Designing a nanobody against a bacterial DUF370 protein

A phenylalanine on a strand, its ring set among charged neighbours, is the most distinctive residue at this site on the target, a bacterial DUF370 domain-containing protein. All structures and outcomes here were computed rather than measured, so real binding may differ.

Target sequence: MFLHLGADMVVPLRDVISITDLKSAQSGINSEFLKKMRDEKRIFDISENDPKSFIITTNKVYLSAISSLTLKKRAGHFQIYENI

Starting nanobody: DVQLVESGGGLVQAGGSLRLSCAASGFTVSDYDNYWGRQAPGKGREWVSGIPWDDDGTAYASSVKGRFTISRDNAKNTLYLQMNNLKPEDTALYYCARDKENGGSFGGDEGAHWGQGTQVTVSS

Modelled complex:
């Protein structure tokens, strides 16, 4: 089972840890986490210059142009989180 | 000191192929995520493709999916874009870039660079 993140990128669904709306994450604790991941070169930006969400996996963090709501619906049989 | 020099553009017939090169100096390409973008006349910049520093997965805009392939040659410190089945709408100035900062595009870092570009013109 794979989750499509946009930009022709798929990841194994079992590797997905969380899916978070980027606008809600631009301040506070999520902002500090993303800065740390950036410093560790663990973020791959596939958002086509329009980031809406970030997806934490076991391997790396992705920035996607697809909303967190849409991605969670795509993962629908695997209810990972309603909100973050 | 950081430079990205694109080459390999030109005039090509629709359905043809072209390989763009991006020679990097002042940094090691395998230390960064690298990207190709393009700008058609009278349009804004369009993200085309990306390759992560560890080569684990490549990403493509839907407009080029299945036709373009990004790659990197670490020995030559050079990024490539293989473009197949070219269409007139692929006509644009193509640029390469490295990541804006260590692994991200949000937060406004000065680490990202766009090169001067190489013109690709696809005739019908």
């Amino acid at each position: 089972m794979f989750l499509h993140l946009g930009a022709d990128m798929v990841v194994p669904l079992r590797d997905v840890i969380s899916i978070t709306d980027l606008k809600s994450a631009q301040s506070g604790i999520n902002s500090e986490f993303l800065k740390k991941m950036r410093d560790e070169k663990r973020i791959f930006d596939i958002s086509e210059n329009d980031p809406k969400s970030f997806i934490i996996t076991t391997n790396k963090v992705y920035l996607s142009a697809i909303s967190s709501l849409t991605l969670k619906k795509r993962a629908g049989h695997f209810q990972i989180y309603e909100n973050i | 000191d950081v430079q990205l020099v694109e080459s390999g553009g030109g005039l090509v017939q629709a359905g043809g192929s072209l390989r763009l090169s991006c020679a990097a100096s002042g940094f090691t390409v395998s230390d960064y995520d690298n990207y190709w973008g393009r700008q058609a006349p009278g349009k804004g910049r369009e993200w085309v493709s990306g390759i992560p520093w560890d080569d684990d997965g490549t990403a493509y805009a839907s407009s080029v999916k299945g036709r373009f392939t990004i790659s990197r040659d670490n020995a030559k410190n050079t990024l490539y874009l293989q473009m197949n089945n070219l269409k007139p709408e692929d006509t644009a100035l193509y640029y390469c870039a490295r990541d804006k900062e260590n692994g991200g595009s949000f937060g406004g870092d000065e680490g990202a660079h766009w090169g001067q570009g190489t013109q690709v013109t696809v005739s019908s």

Numbering runs sequentially along each chain and follows no antibody scheme.

1. Leucine in place of the nanobody's Tyr35 (CDR1), glutamate in place of Trp53 (CDR2) and tryptophan in place of Gly103 (CDR3) were predicted to weaken binding. Neither the start nor the variant could be placed reliably on the target, so contacts offered no explanation.

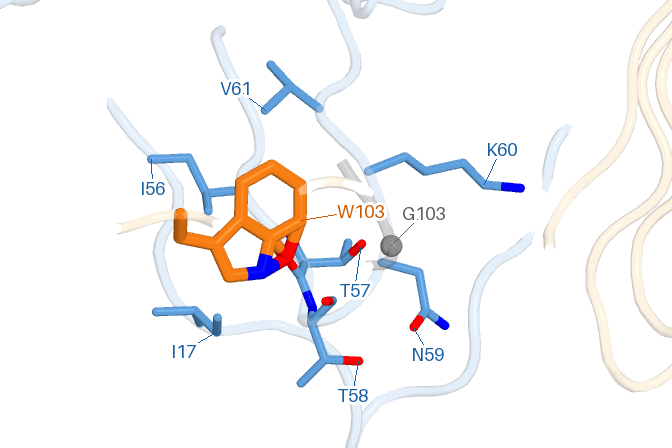
Tryptophan (orange) in place of Gly103 (gray, old binder laid onto the new pose), with target residues including Ile56, Asn59 and Lys60 in blue. Each close-up shows one of several predicted models, with close polar atoms joined by dashes; the text goes by what most predictions agree on, which may be fewer bonds.

2. With proline in place of Asp56 and leucine in place of Gly57, both in CDR2, predicted affinity fell below that of the start. Both restrict backbone freedom, but the binding mode remained too uncertain to suggest a cause.

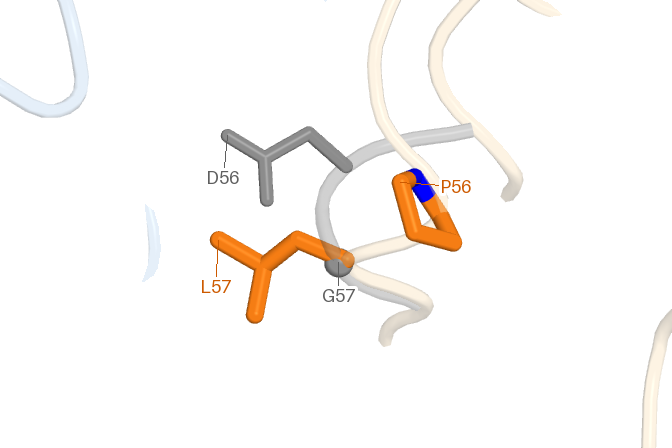
Proline in place of Asp56 and leucine in place of Gly57, with no target residue near enough to draw.

3. Glutamate in place of Asp31 (CDR1), with tyrosine in place of Asp56 and phenylalanine in place of Ala59 (CDR2), decreased predicted affinity. The added rings brought no dependable pose, and the start was kept.

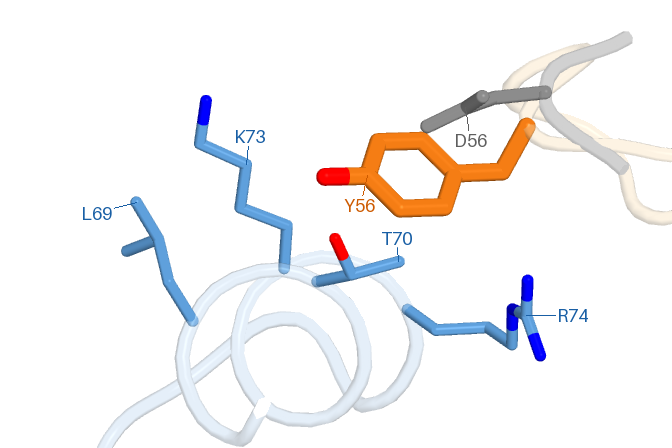
Tyrosine in place of Asp56, with target Leu69, Thr70, Lys73 and Arg74.

4. Tyrosine in place of Phe106 (CDR3) was predicted to strengthen binding. A well-defined complex appeared, with the ring against target Leu34, Arg38 and Leu63. Only a hydroxyl had been added, which may suit a patch mixing greasy and polar groups. This became the best design so far.

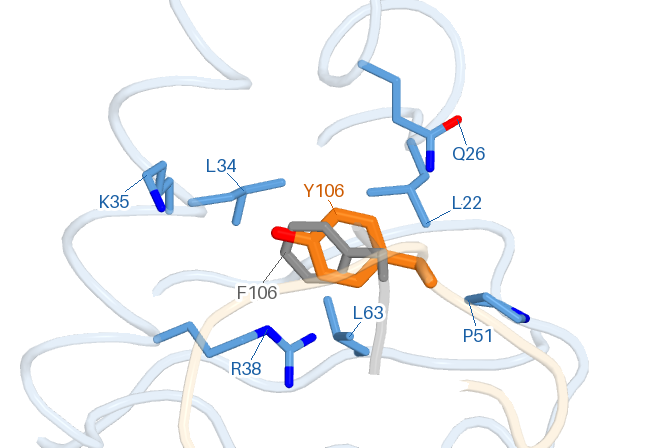
Tyrosine in place of Phe106, with target residues including Leu34, Arg38 and Leu63.

5. Histidine in place of each of Asp56, Asn102 and Gly103, plus leucine in place of Ala59, made predicted affinity fall sharply. The pose became uncertain. Asp56 had hydrogen-bonded to target Asn59 and Lys60, and Ala59 had rested on target Phe44 and Ile46, where leucine may not fit. The two CDR3 residues had only grazed the target, making CDR2 the likelier culprit.

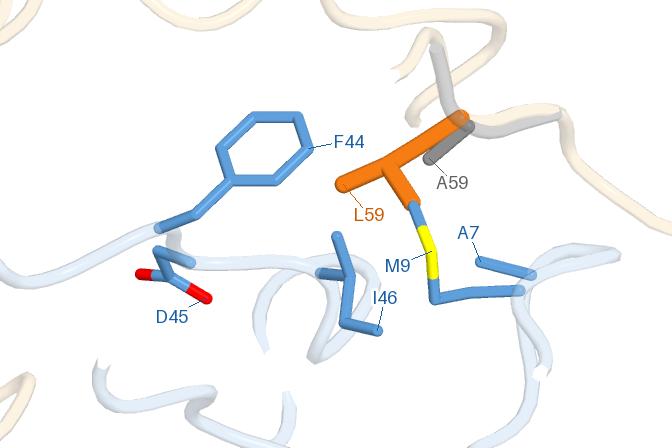
Leucine in place of Ala59, overlaid on the earlier pose near target Ala7, Phe44 and Ile46.

6. With asparagine in place of Asp33 (CDR1), aspartate in place of Gly104 and tyrosine in place of Gly107 (CDR3), predicted affinity rose. Asn33 turned a glancing contact into a hydrogen bond to the backbone of target Ile43 and packing against Phe44. Tyr107 lay against target Asp45 and made a backbone hydrogen bond to it, while position 104 still only brushed target Arg38. Hydrogen bonds to target Lys41 were lost, but binder Tyr32, Pro52 and Trp53 gained packing. All three mutations were carried forward, their separate contributions unknown.

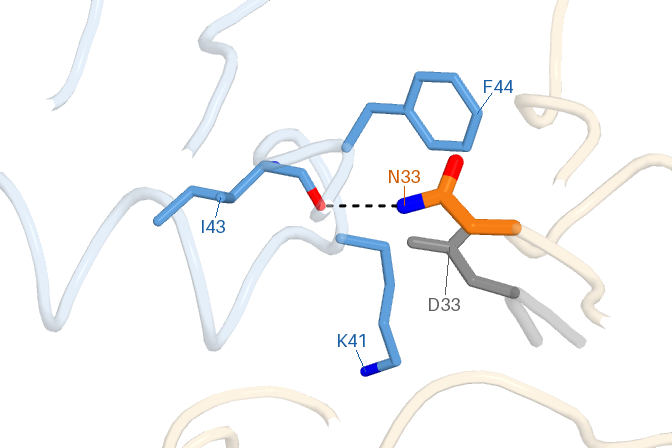
Asparagine in place of Asp33, with target Lys41, Ile43 and Phe44.

7. Tryptophan in place of both Pro52 and Asp56 (CDR2), aspartate in place of Lys100 and isoleucine in place of Tyr106 (CDR3) were predicted to diminish binding greatly. No reliable pose survived. Pro52 had sat against target Phe44 and Lys60, and Asp56 had formed a salt bridge with that lysine, so the tryptophans plausibly traded charge pairing for crowding. Isoleucine also could not keep Tyr106's hydrogen bond to target Gln26. Lys100 had made no lasting contact.

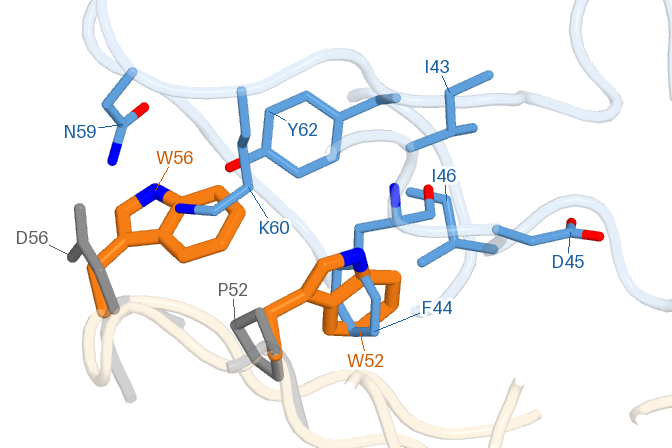
Tryptophan in place of Pro52 and Asp56, overlaid on the earlier pose near target Phe44, Asn59 and Lys60.

8. Given glutamate in place of Asp54 (CDR2) and serine in place of Gly103, predicted affinity decreased steeply. The complex lost its definition. Asp54 had paired with target Lys60, and Gly103's backbone had hydrogen-bonded to target Arg38. Glutamate keeps the charge, but its extra length may have spoiled the salt bridge.

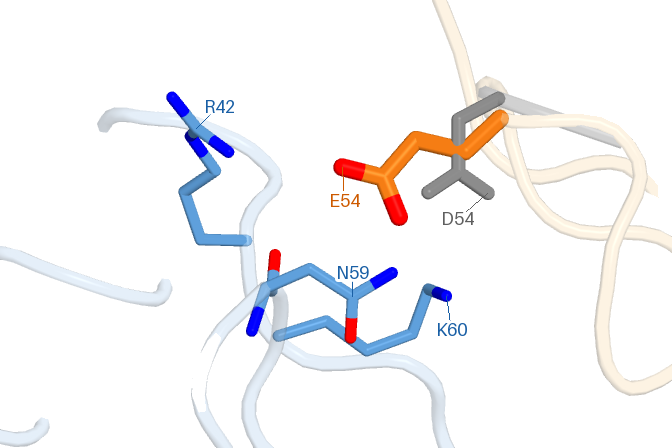
Glutamate in place of Asp54, overlaid on the earlier pose near target Arg42, Asn59 and Lys60.

9. Serine in place of Gly103, now with phenylalanine in place of Tyr106, was predicted to boost binding. Ser103 kept the backbone bond to target Arg38, which pointed to Glu54 as the trouble in trial 8. Phe106 left target Gln26 and Leu63 for Leu22, Leu34 and Arg38. Binder Ser105 gained a backbone bond to that arginine, and Tyr107 settled against target Leu22 and Pro51, suggesting a reseated CDR3. Both mutations were kept.

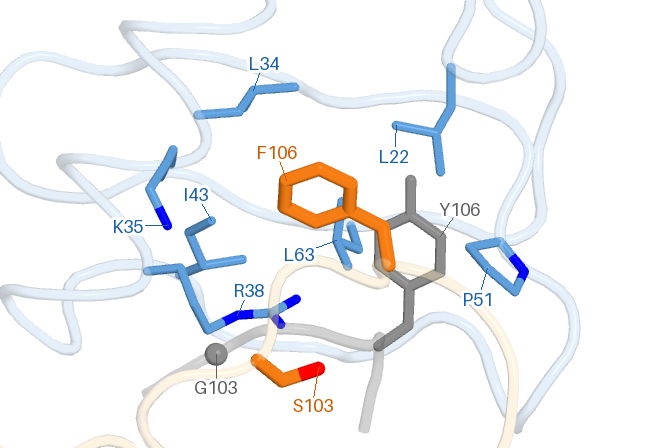
Phenylalanine in place of Tyr106 and serine in place of Gly103, near target Leu22, Leu34 and Arg38.

10. Aspartate in place of Tyr32, glycine in place of Asp54, arginine in place of Ala59 and tyrosine in place of Ser105 were predicted to weaken binding severely. Placement became unreliable. The mutations removed a ring lying on target Lys41 and a salt bridge to target Lys60. They also added bulk where Ala59 had met target Ala7, Phe44 and Ile46, and where Ser105 had bonded to target Arg38. Any of these could have been responsible.

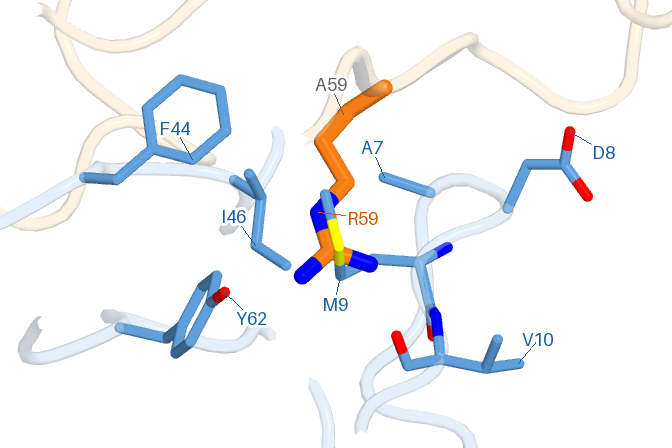
Arginine in place of Ala59, overlaid on the earlier pose near target Ala7, Phe44 and Ile46.

11. With phenylalanine in place of Gly108 and asparagine in place of Asp109 (CDR3), predicted affinity fell a long way. The variant had no trustworthy pose. Gly108 had only skimmed target Asn49 and Asp109 had lacked a steady partner, so the old contacts did not explain the drop.

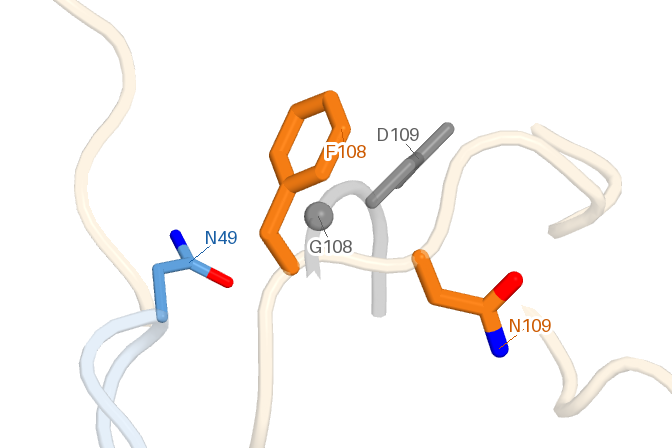
Phenylalanine in place of Gly108 and asparagine in place of Asp109, overlaid on the earlier pose near target Asn49.

12. Phenylalanine in place of Gly108 and asparagine in place of Asp109, joined by tyrosine in place of Phe106 and valine in place of Ala112, increased predicted affinity greatly. Phe108 and Asn109 each lay against target Asn49 and bonded to it through their backbones, with Phe108 also covering target Asp45. Tyr106 nestled among target Leu22, Arg38, Phe54 and Leu63, and framework Trp47 gained a hydrogen bond to the backbone of target Asp45. Val112 made no steady contact. Since only Tyr106 and Val112 distinguished this variant from trial 11, one or both probably helped CDR3 accommodate the pair. All four mutations entered the best design so far.

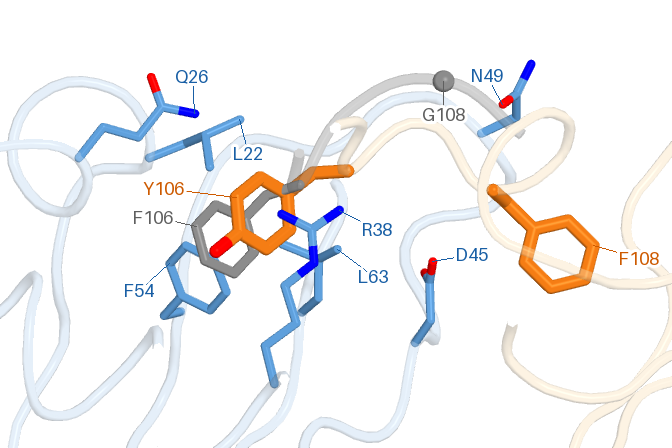
Tyrosine in place of Phe106 and phenylalanine in place of Gly108, near target Arg38, Asp45, Asn49 and Phe54.

13. Aspartate in place of Tyr35, phenylalanine in place of Pro52, tyrosine in place of Asp99 and tryptophan in place of Glu101 were predicted to diminish binding drastically. No clear pose remained. Tyr35 had covered target Phe44 and hydrogen-bonded to the backbone of target Asp45, while Glu101 (CDR3) had paired with target Lys41, which Asp99 only grazed. Losing these contacts, or crowding position 52, could account for the result.

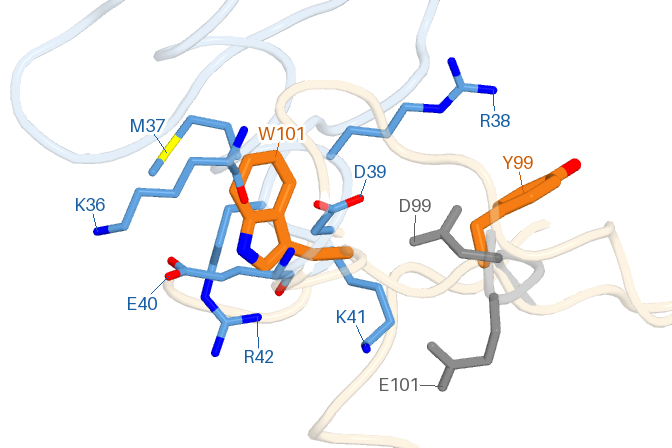
Tryptophan in place of Glu101 and tyrosine in place of Asp99, overlaid on the earlier pose near target Asp39, Glu40 and Lys41.

14. With histidine in place of Tyr32, arginine in place of Trp53, tyrosine in place of Asp104 and aspartate in place of Ser105, predicted affinity decreased sharply. The binding mode again became unclear. Trp53 had lain on target Arg42 and Lys60, which would probably repel an arginine. However, the other mutations altered residues facing target Lys41 and Arg38, so no cause was isolated.

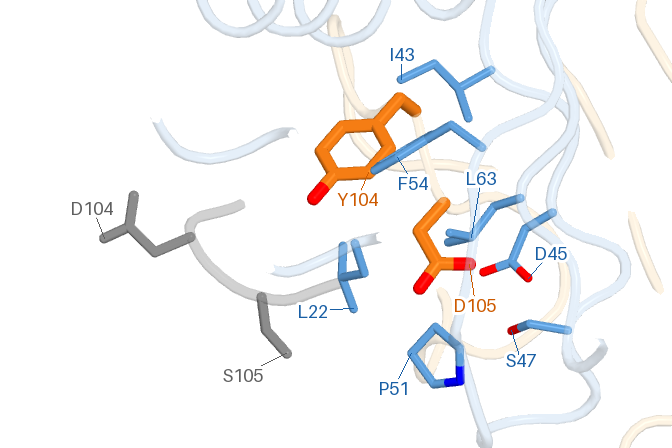
Tyrosine in place of Asp104 and aspartate in place of Ser105, overlaid on the earlier pose near target Leu22, Asp45 and Phe54.

15. Glutamate in place of Asp99 (CDR3) left predicted affinity about unchanged. The longer side chain rested on target Lys41, but binder Glu101 lost its own packing there, apparently an even trade. The mutation was not kept.

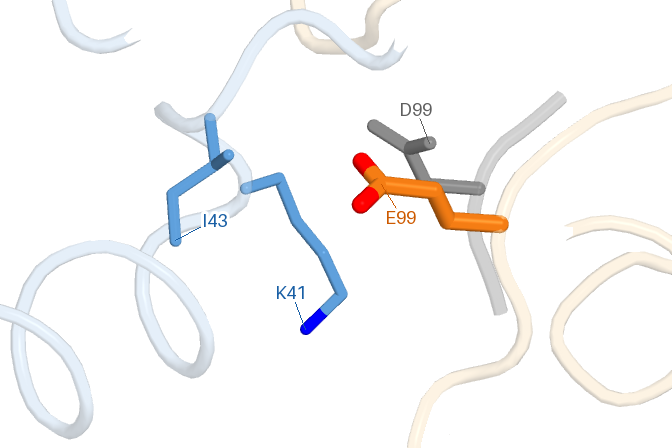
Glutamate in place of Asp99, with target Lys41 and Ile43.

16. Valine in place of Tyr107 was predicted to weaken binding greatly. This mutation alone left the pose in doubt. The ring had lain on target Pro51, a commonly favorable pairing, and short, branched valine probably could not match its reach or preserve the loop's shape.

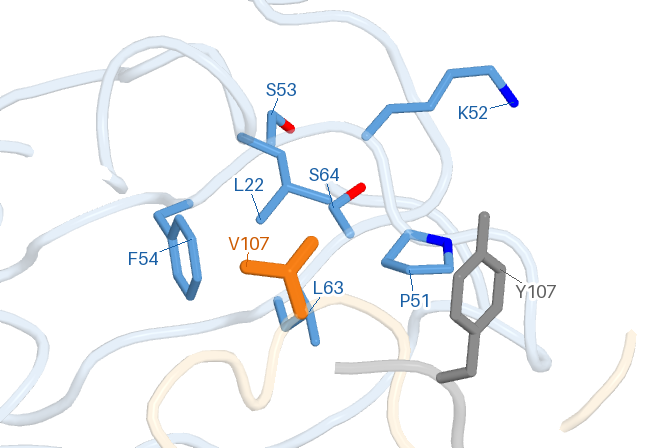
Valine in place of Tyr107, overlaid on the earlier pose near target Leu22, Pro51 and Phe54.

The best design overall came from trial 12, with a confidently modelled interface and predicted affinity far above the start. Its new residues were Asn33, Ser103, Asp104, Tyr106, Tyr107, Phe108, Asn109 and Val112.

Final sequence: DVQLVESGGGLVQAGGSLRLSCAASGFTVSDYNNYWGRQAPGKGREWVSGIPWDDDGTAYASSVKGRFTISRDNAKNTLYLQMNNLKPEDTALYYCARDKENSDSYYFNEGVHWGQGTQVTVSS

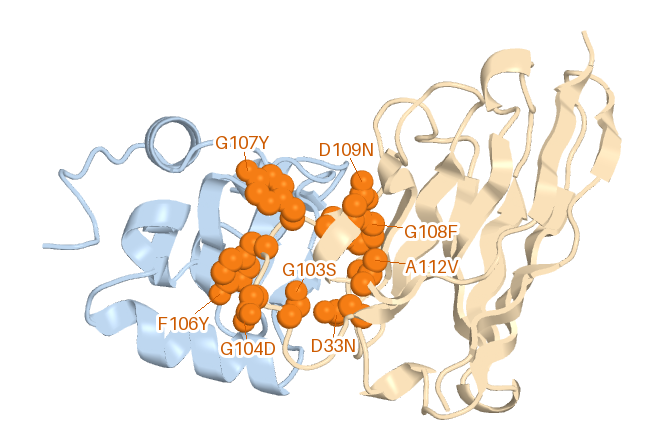
The final complex, with the target pale blue, the binder pale orange and side chains that differ from the start as orange spheres.

The predictions favored a binder that surrounds target Phe44 with compact residues at 52 and 59, plus an amide at 33 and a tyrosine at 35 that hydrogen-bond to the neighbouring target backbone. Target lysines were met by acids and rings: binder Asp54, Asp56 and Trp53 at Lys60, and binder Glu101 and Tyr32 at Lys41. Framework Trp47, Tyr60 and Lys65 extended the interface to target Ala7 and Asp8, but were never varied.

In CDR3, the predictions favored serines at 103 and 105 beside target Arg38, and aromatics at 106 to 108. These faced, in order, the target's Leu22 and Leu63 patch, Pro51 and Asn49. The choice of tyrosine or phenylalanine at 106 appeared to depend on the rest of the loop, as did the value of Phe108 with Asn109. The clearest thing to avoid was valine at 107. Bulk at 52 or 59, replacing the aspartates at 54 or 56, and removing the rings at 32, 35 or 53 were also disfavored, though these were tested only alongside other mutations.